Substitutions in an antibody against ribosomal protein bS6

The starting design was an antibody Fv that lay across the strands and neighbouring loops of its target, small ribosomal subunit protein bS6 from Aquifex aeolicus. Every structure and binding outcome here was predicted by computation, and none was measured.

Target sequence: MRHYKTLRYYETVFAVKPTLSEEEMKKKFEQVKEFIKQKGGEILYEEDWGMRQLAYPIQKFNNARYFLVQFKTENPQLPNELDFQLKIDEDVIRWLNFQIKESEVKKNAQ

Starting design: VH: QVQLVQSGAEVKKPGASVKVSCKAFGYTFTDYIIHWVRQAPGQGLEWVGWIFPYRGGTNYAQKFQGRVTMTRDTSISTAYMELSRLRSDDTAVYYCARTDILDFGGFIWGQGTMVTVSS VL: DIQMTQSPSSVSASVGDRVTIACRASESISSYLNWYQQRPGKAPQLLIYAASNLQSGVPSRFSGSGSGTDFTLTINSLQPEDFATYYCQQLYSTPFTFGGGTKLEIK

Co-folded model of the target and the binder:
């Protein structure tokens, strides 16, 4: 039986506290992307949704900065490791991880 | 006004598959997550999984991994849940429910779809 | 998976009573907990979101409290329409598990 490493595609959306400065928010996003790379992920696509008004308060905040990143990896533990990293980050107030198909990965604008 | 309308009741034999639909009205379908939750007769609520229609991203409870597939058709604002290799303990009402990806409010439930698995 | 333990599993009470329902998470879920009411034969309906926030249109006799692992739904001065089953759900991390439910019955 041949063994092939399975390549999987993921999408992560996370929200950062509005009390961080613009520079701190962008640094947080770079830290998350670097974590993904260090755990064997390759960043494929990213979006900065900017500051968004929440329909309801989260941790008493009425807005948050949202980021989206899509990545691929052969590391089947990366989604769980990322989930834990975001869970313990005091500046992250919401996060969601999804598995997506390769066909659903959006290309970066050139 | 926000509404989720599900397909009608299904009766299936063990070993078959079922595909339940959930059509969304009154909002931008791709901006909100659709959860699937089931309830066996006389029992509590059980989270099956969810789909983010934006790119079709999914997450399933471990119990259903390998048997459930959640998809969507953004052109008709409809989410689907397909459950395969049905057995009698899959008999339940299956609900879809919408929530905002950005926060916890705005949970809106569909009316439910009864799926009965019997020989 | 985060386990949600709901107690009691049933409670018998009279109109006008104060009822408290507890929900405990197996690990901290911050305040990411919703409460639902389900009347017989109906889909669940949201009562409380994010532990303590009352959903629009829900009577003020309902309240929620707690954070971390221990959460409480309180119903002050029960009304006839409150006899239903109540569920908590954590929305902190997937799978978004529910408590086992609390059936509230007329004494």

Binder residues carry H: or L: for heavy or light chain, and target residues have no prefix. Numbering runs sequentially along each chain. At the outset, H:I33, H:W50 and H:F52 gathered around F98, and H:Y54 hydrogen-bonded to E47. CDR-H3 stretched from V13 to Y56, while the light chain met K87 and R94. Each step modified the incumbent, the best design so far.

Step 1 paired H:F104L with L:L91Y. The phenylalanine had rested against R94, to which the light-chain leucine made a backbone hydrogen bond. The pair was a predicted gain for binding and became the incumbent. H:L104 reached L96 as well as R94, L:Y91 kept the backbone bond, and L:Y92 added another. A closer fit around R94 may have helped, though neither substitution was isolated.

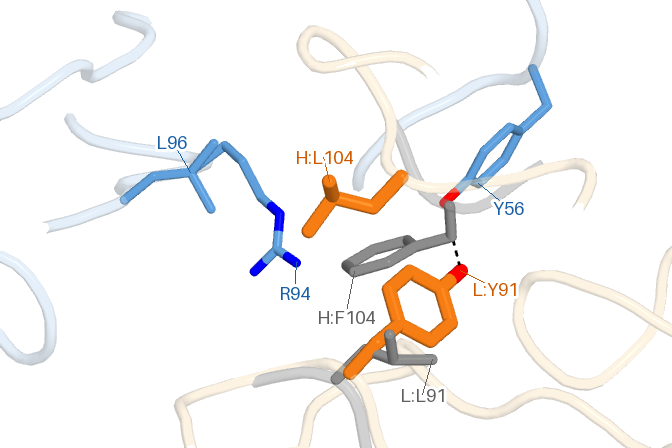
H:F104L and L:L91Y near Y56, R94 and L96, with old side chains gray, new ones orange and target residues blue. Throughout, dashed lines are the polar contacts of just the one model drawn; the text counts only contacts that most of the models share.

Step 2 combined H:R55S, H:L104W and H:G105L. The arginine, in CDR-H2, had touched E11, E104 and the like-charged K106; the leucine had met R94 and L96, and the glycine had grazed Y56. This binder likely ranked slightly above the incumbent, and replaced it. H:S55 hydrogen-bonded to E11, H:W104 kept both partners, H:L105 leaned on Y56, and H:Y54 now engaged K106. Relief of charge repulsion plausibly contributed.

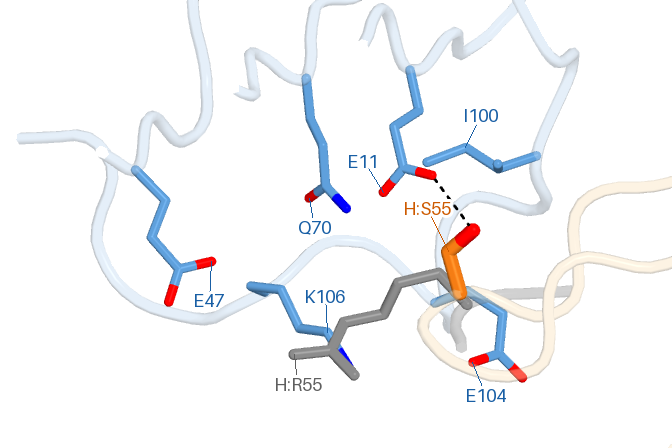
H:R55S with E11, E104 and K106.

Step 3 evaluated H:Y54Q and L:Y91E. The heavy-chain tyrosine had bonded to E47 and K106 and lain against L68, while the other only brushed R94. The computed call was neutral, so the incumbent stayed. H:Q54 hydrogen-bonded to K106, and L:E91 remained peripheral. A polar contact perhaps offset some of the lost ring's contribution.

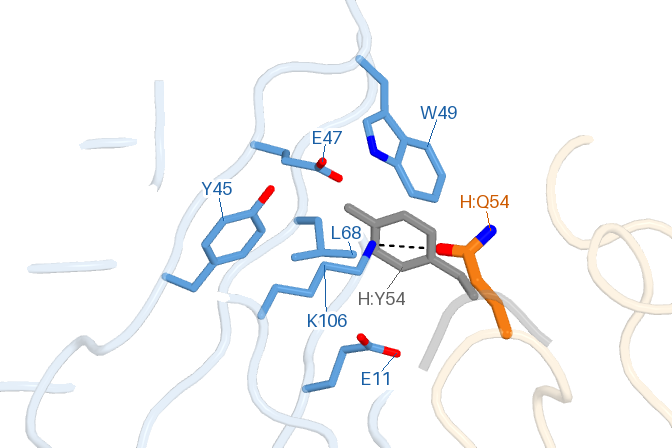
H:Y54Q with E47, L68 and K106.

Step 4 introduced H:S55R, H:D100P and H:W104F. The serine had bonded to E11, the aspartate to R52 and Y66, and the tryptophan had covered R94 and L96. Predicted affinity was severely compromised, and the set was dropped. The arginine found a salt bridge with E47 and the phenylalanine kept both contacts, but proline lost the aspartate's bonds and H:Y54 let go of K106. Returning a positive charge or constraining CDR-H3 could have been responsible.

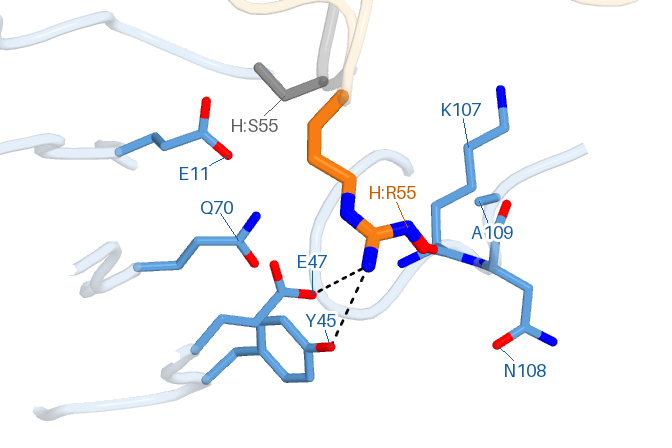
H:S55R with E11, Y45, E47 and K107.

Step 5 modeled H:W104Y and H:G106S, replacing the tryptophan on R94 and L96 and a glycine at the edge of Y56. They appeared to leave binding unaffected and were not kept. The tyrosine retained only R94, and the serine found no lasting partner, suggesting that the larger ring was dispensable.

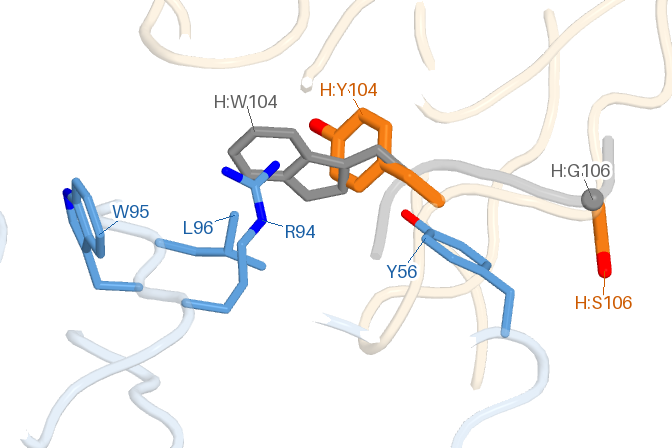
H:W104Y and H:G106S with Y56, R94 and L96.

Step 6 brought H:N59M and H:D103Q. The asparagine had skimmed N97 and F98; the aspartate had touched I58 and Y56, bonding to the latter's backbone. Expected affinity moved downward, and the incumbent stood. Glutamine spread its contacts to L54 and A55, but methionine scarcely reached N97, and H:W104 lost R94. The extra contacts apparently did not cover the cost, whose source was unclear.

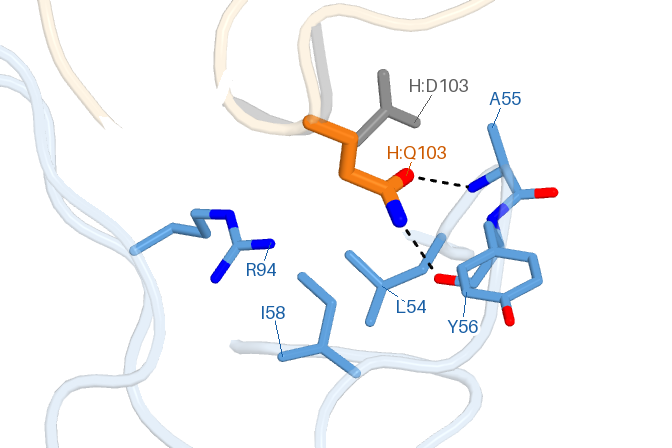
H:D103Q with L54, A55, Y56 and I58.

Step 7 tried H:D31F in CDR-H1 with H:N59D. Both old residues had made only glancing contact, the first with R52, the second with N97 and F98. The pair was a predicted loss for binding and was discarded. H:F31 settled against W49 and R52, but H:D59 held nothing steadily, and the salt bridge from H:R72 to E104 disappeared. Those losses may have outweighed the new packing.

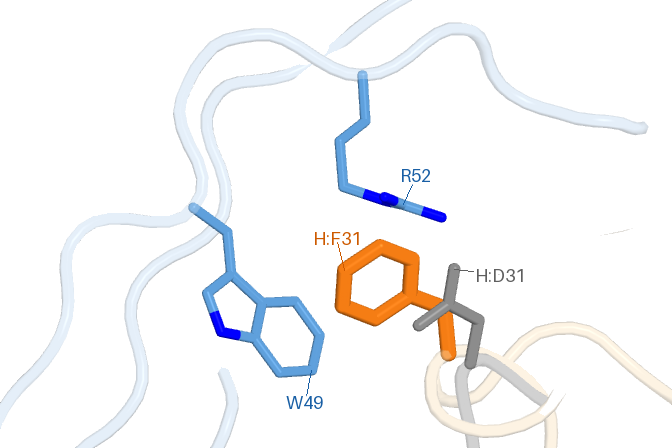
H:D31F with W49 and R52.

Step 8 joined H:Y54I to H:L105W. The tyrosine had engaged E47, L68 and K106, and the leucine Y56. The resulting binder likely ranked far below the incumbent, which stayed. Tryptophan remained on Y56, but isoleucine merely grazed E104, and the pose shifted. Unlike tyrosine or glutamine, its side chain could not hydrogen-bond, a likely handicap among charged neighbours.

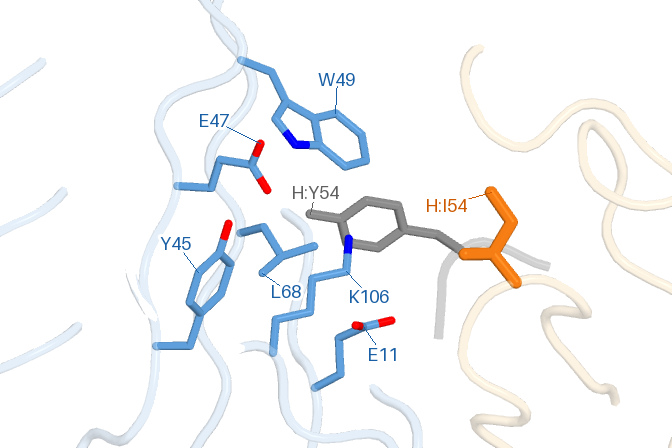
H:Y54I with E47, L68 and K106.

Step 9 evaluated H:L102Q with H:L105W. H:L102 had nestled among V13, F14, A15, Y66, R94 and W95, while H:L105 lay on Y56. The computed call was neutral, and neither was adopted. Glutamine turned to R52 and Y66, with a backbone bond to Y66, and tryptophan again met Y56. The loop seemed adaptable, which pointed to H:Y54I as the likelier trouble in the previous step.

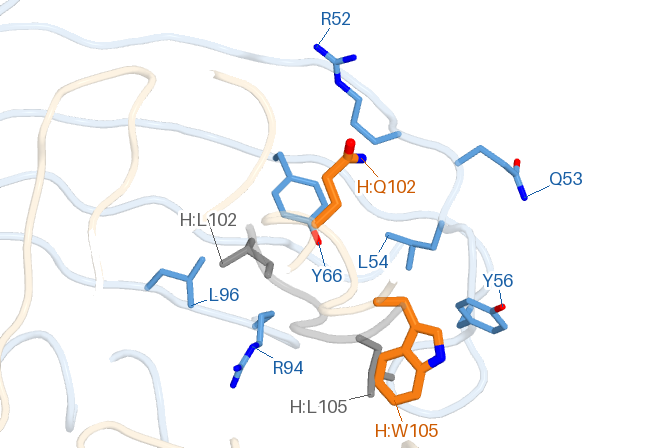
H:L102Q and H:L105W with R52, Y56, Y66 and R94.

Step 10 introduced H:F52L, H:N59K and H:L105Y. The phenylalanine had contacted E11, W49 and F98, the asparagine had brushed N97 and F98, and the leucine had rested on Y56. Predicted affinity was compromised, and the incumbent remained. H:L52 kept only F98, H:K59 hardly met N97, and H:Y105 moved to A55. Losing a ring between two target aromatics was one plausible cause.

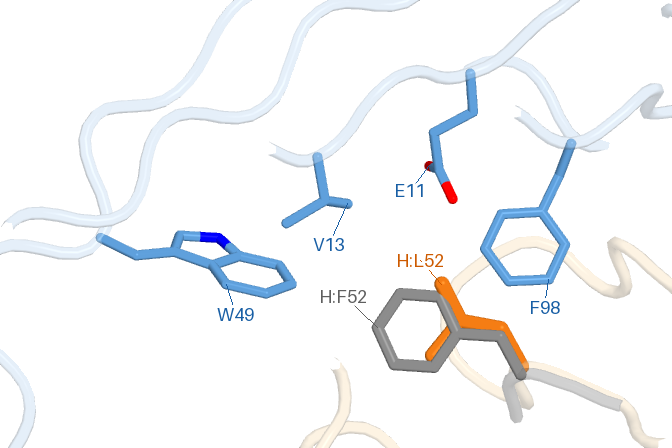
H:F52L with E11, W49 and F98.

Step 11 modeled H:D100K, H:I101V and H:W104F. The aspartate had bonded to R52 and Y66, the isoleucine had touched V13 and F98, and the tryptophan R94 and L96. Binding appeared unaffected, so nothing was carried forward. Lysine and valine made only faint contacts, phenylalanine kept both partners, and H:T58 and H:D103 gained bonds to the target backbone. The R52 salt bridge thus seemed expendable, and its loss an insufficient explanation for step 4.

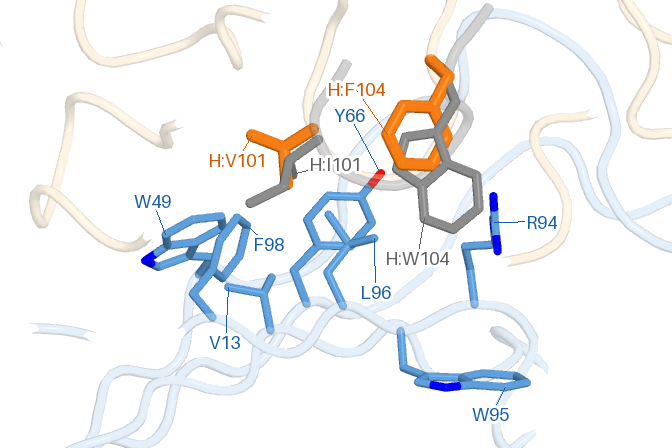
H:I101V and H:W104F with V13, R94, L96 and F98.

Step 12 combined H:F52M, H:D100M and H:L102W. These replaced the ring against E11, W49 and F98, the aspartate bonded to R52 and Y66, and the leucine lodged between V13, Y66 and R94. Expected affinity moved sharply downward, and the set was rejected. H:M52 retained W49 and F98, H:M100 disengaged, and H:W102 turned to R52 and Y66. Glutamine had made that same turn without penalty, so the contacts alone did not explain the result; tryptophan's bulk or the missing H:F52 ring might have mattered.

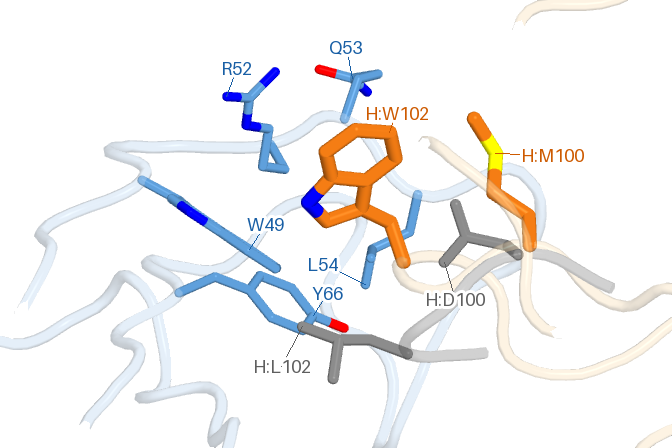
H:L102W and H:D100M with W49, R52 and Y66, the old binder overlaid on the new pose.

Step 13 paired H:L102I with H:F107P. The leucine had occupied its site among V13, F14, A15, Y66, R94 and W95, while the phenylalanine had no stable target contact. The pair was a predicted gain for binding and became the incumbent. H:I102 lay against I58, Y66 and R94, keeping the backbone bond to R94. H:P107 stayed off the target and H:W104 withdrew from it, while L:Y32 and L:Y92 gained bonds to I93 and R94. Branching or proline's rigidity may have reshaped CDR-H3 and let the light chain settle.

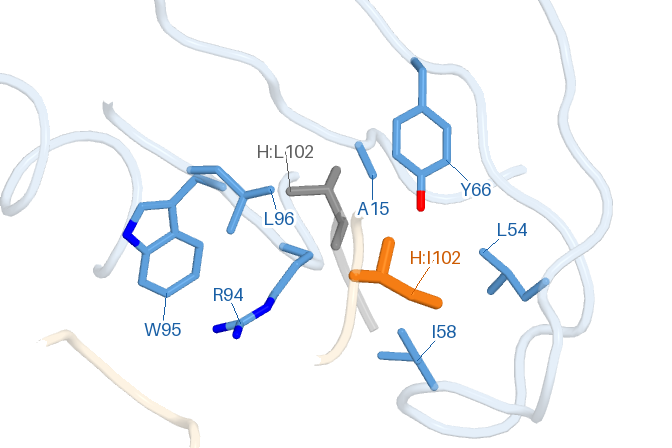
H:L102I with I58, Y66 and R94.

Step 14 tried H:S55Y, H:W104F and L:Y91L. The serine had bonded to E11, the tryptophan had been free of the target, and the tyrosine had bonded to Y56 and, through its backbone, R94. This binder likely ranked far below the incumbent and was set aside. H:F104 reached R94 and L96, and L:L91 lost the Y56 bond. H:Y55 pressed on E11 and K106 while H:Y54 lost E47, suggesting that the new ring crowded its neighbour.

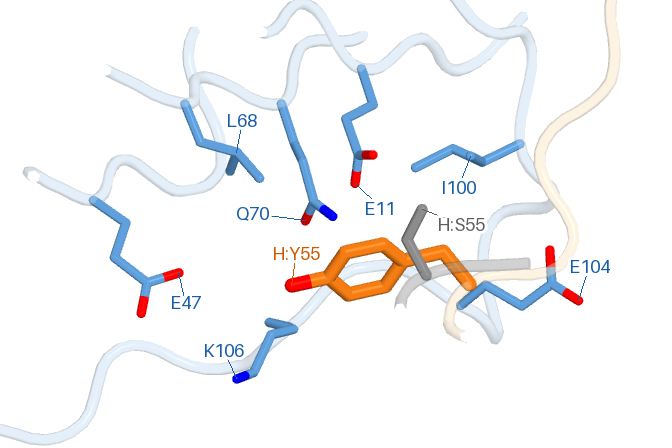
H:S55Y with E11, E47 and K106.

Step 15 evaluated H:Y54L and L:Y91W. The first tyrosine had engaged E47, W49, L68 and K106, the second Y56 and R94. The computed call was strongly unfavorable, and the incumbent held. Tryptophan kept the backbone bond and traded hydrogen bonding to Y56 for packing, while leucine only skimmed E104 and K106. As with isoleucine, an aliphatic side chain seemed ill suited to this partly polar site.

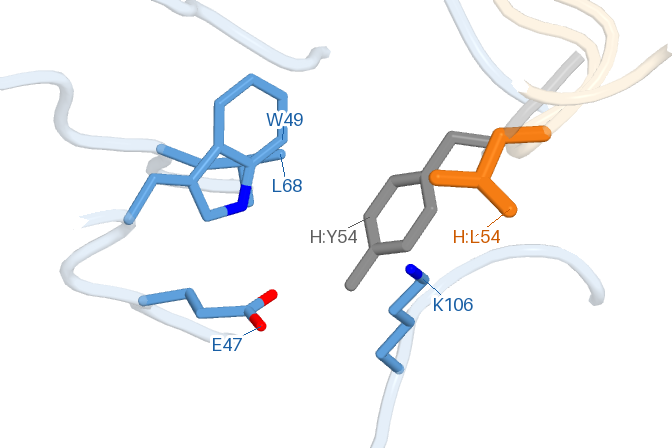
H:Y54L with E47, W49, L68 and K106.

The best design overall was therefore that of step 13, carrying H:R55S, H:L102I, H:F104W, H:G105L, H:F107P and L:L91Y. It was predicted to bind far better than the start, with a confidently modeled interface.

Final design: VH: QVQLVQSGAEVKKPGASVKVSCKAFGYTFTDYIIHWVRQAPGQGLEWVGWIFPYSGGTNYAQKFQGRVTMTRDTSISTAYMELSRLRSDDTAVYYCARTDIIDWLGPIWGQGTMVTVSS VL: DIQMTQSPSSVSASVGDRVTIACRASESISSYLNWYQQRPGKAPQLLIYAASNLQSGVPSRFSGSGSGTDFTLTINSLQPEDFATYYCQQYYSTPFTFGGGTKLEIK

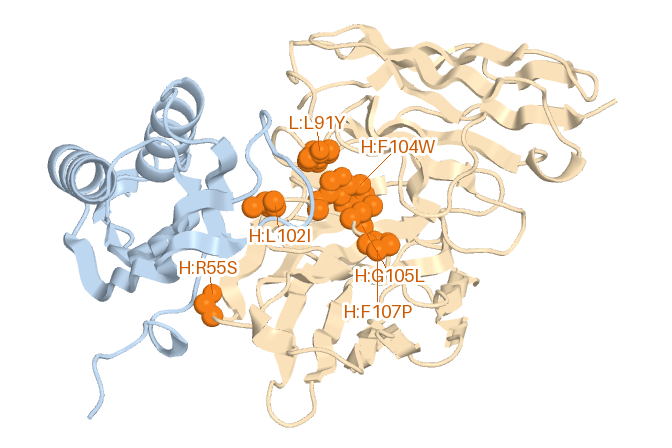
The final complex, with the target pale blue, the binder pale orange and side chains that differ from the start as orange spheres.

What, then, did this target want? Substitutions always came in groups, so the lessons for single positions are inferences. The predictions favored a hydrophobic core over W49, L96 and F98, supplied by H:I33, H:W50, H:I101 and an aromatic H:F52. Beside it, they favored a hydrogen-bonding side chain at H:54, tyrosine with glutamine tolerated, and a small polar one at H:55 facing E11. Around Y56, Y66 and R94, they favored H:I102 together with H:P107, flanked by L:Y32, L:Y91 and L:Y92. H:100, H:104 and H:105 each allowed some variety.

The predictions argued against aliphatic residues at H:54, bulky ones at H:55 and possibly H:102, and replacing H:F52 or H:N59. They also gave no reliable reward for adding contacts when established ones were lost in exchange.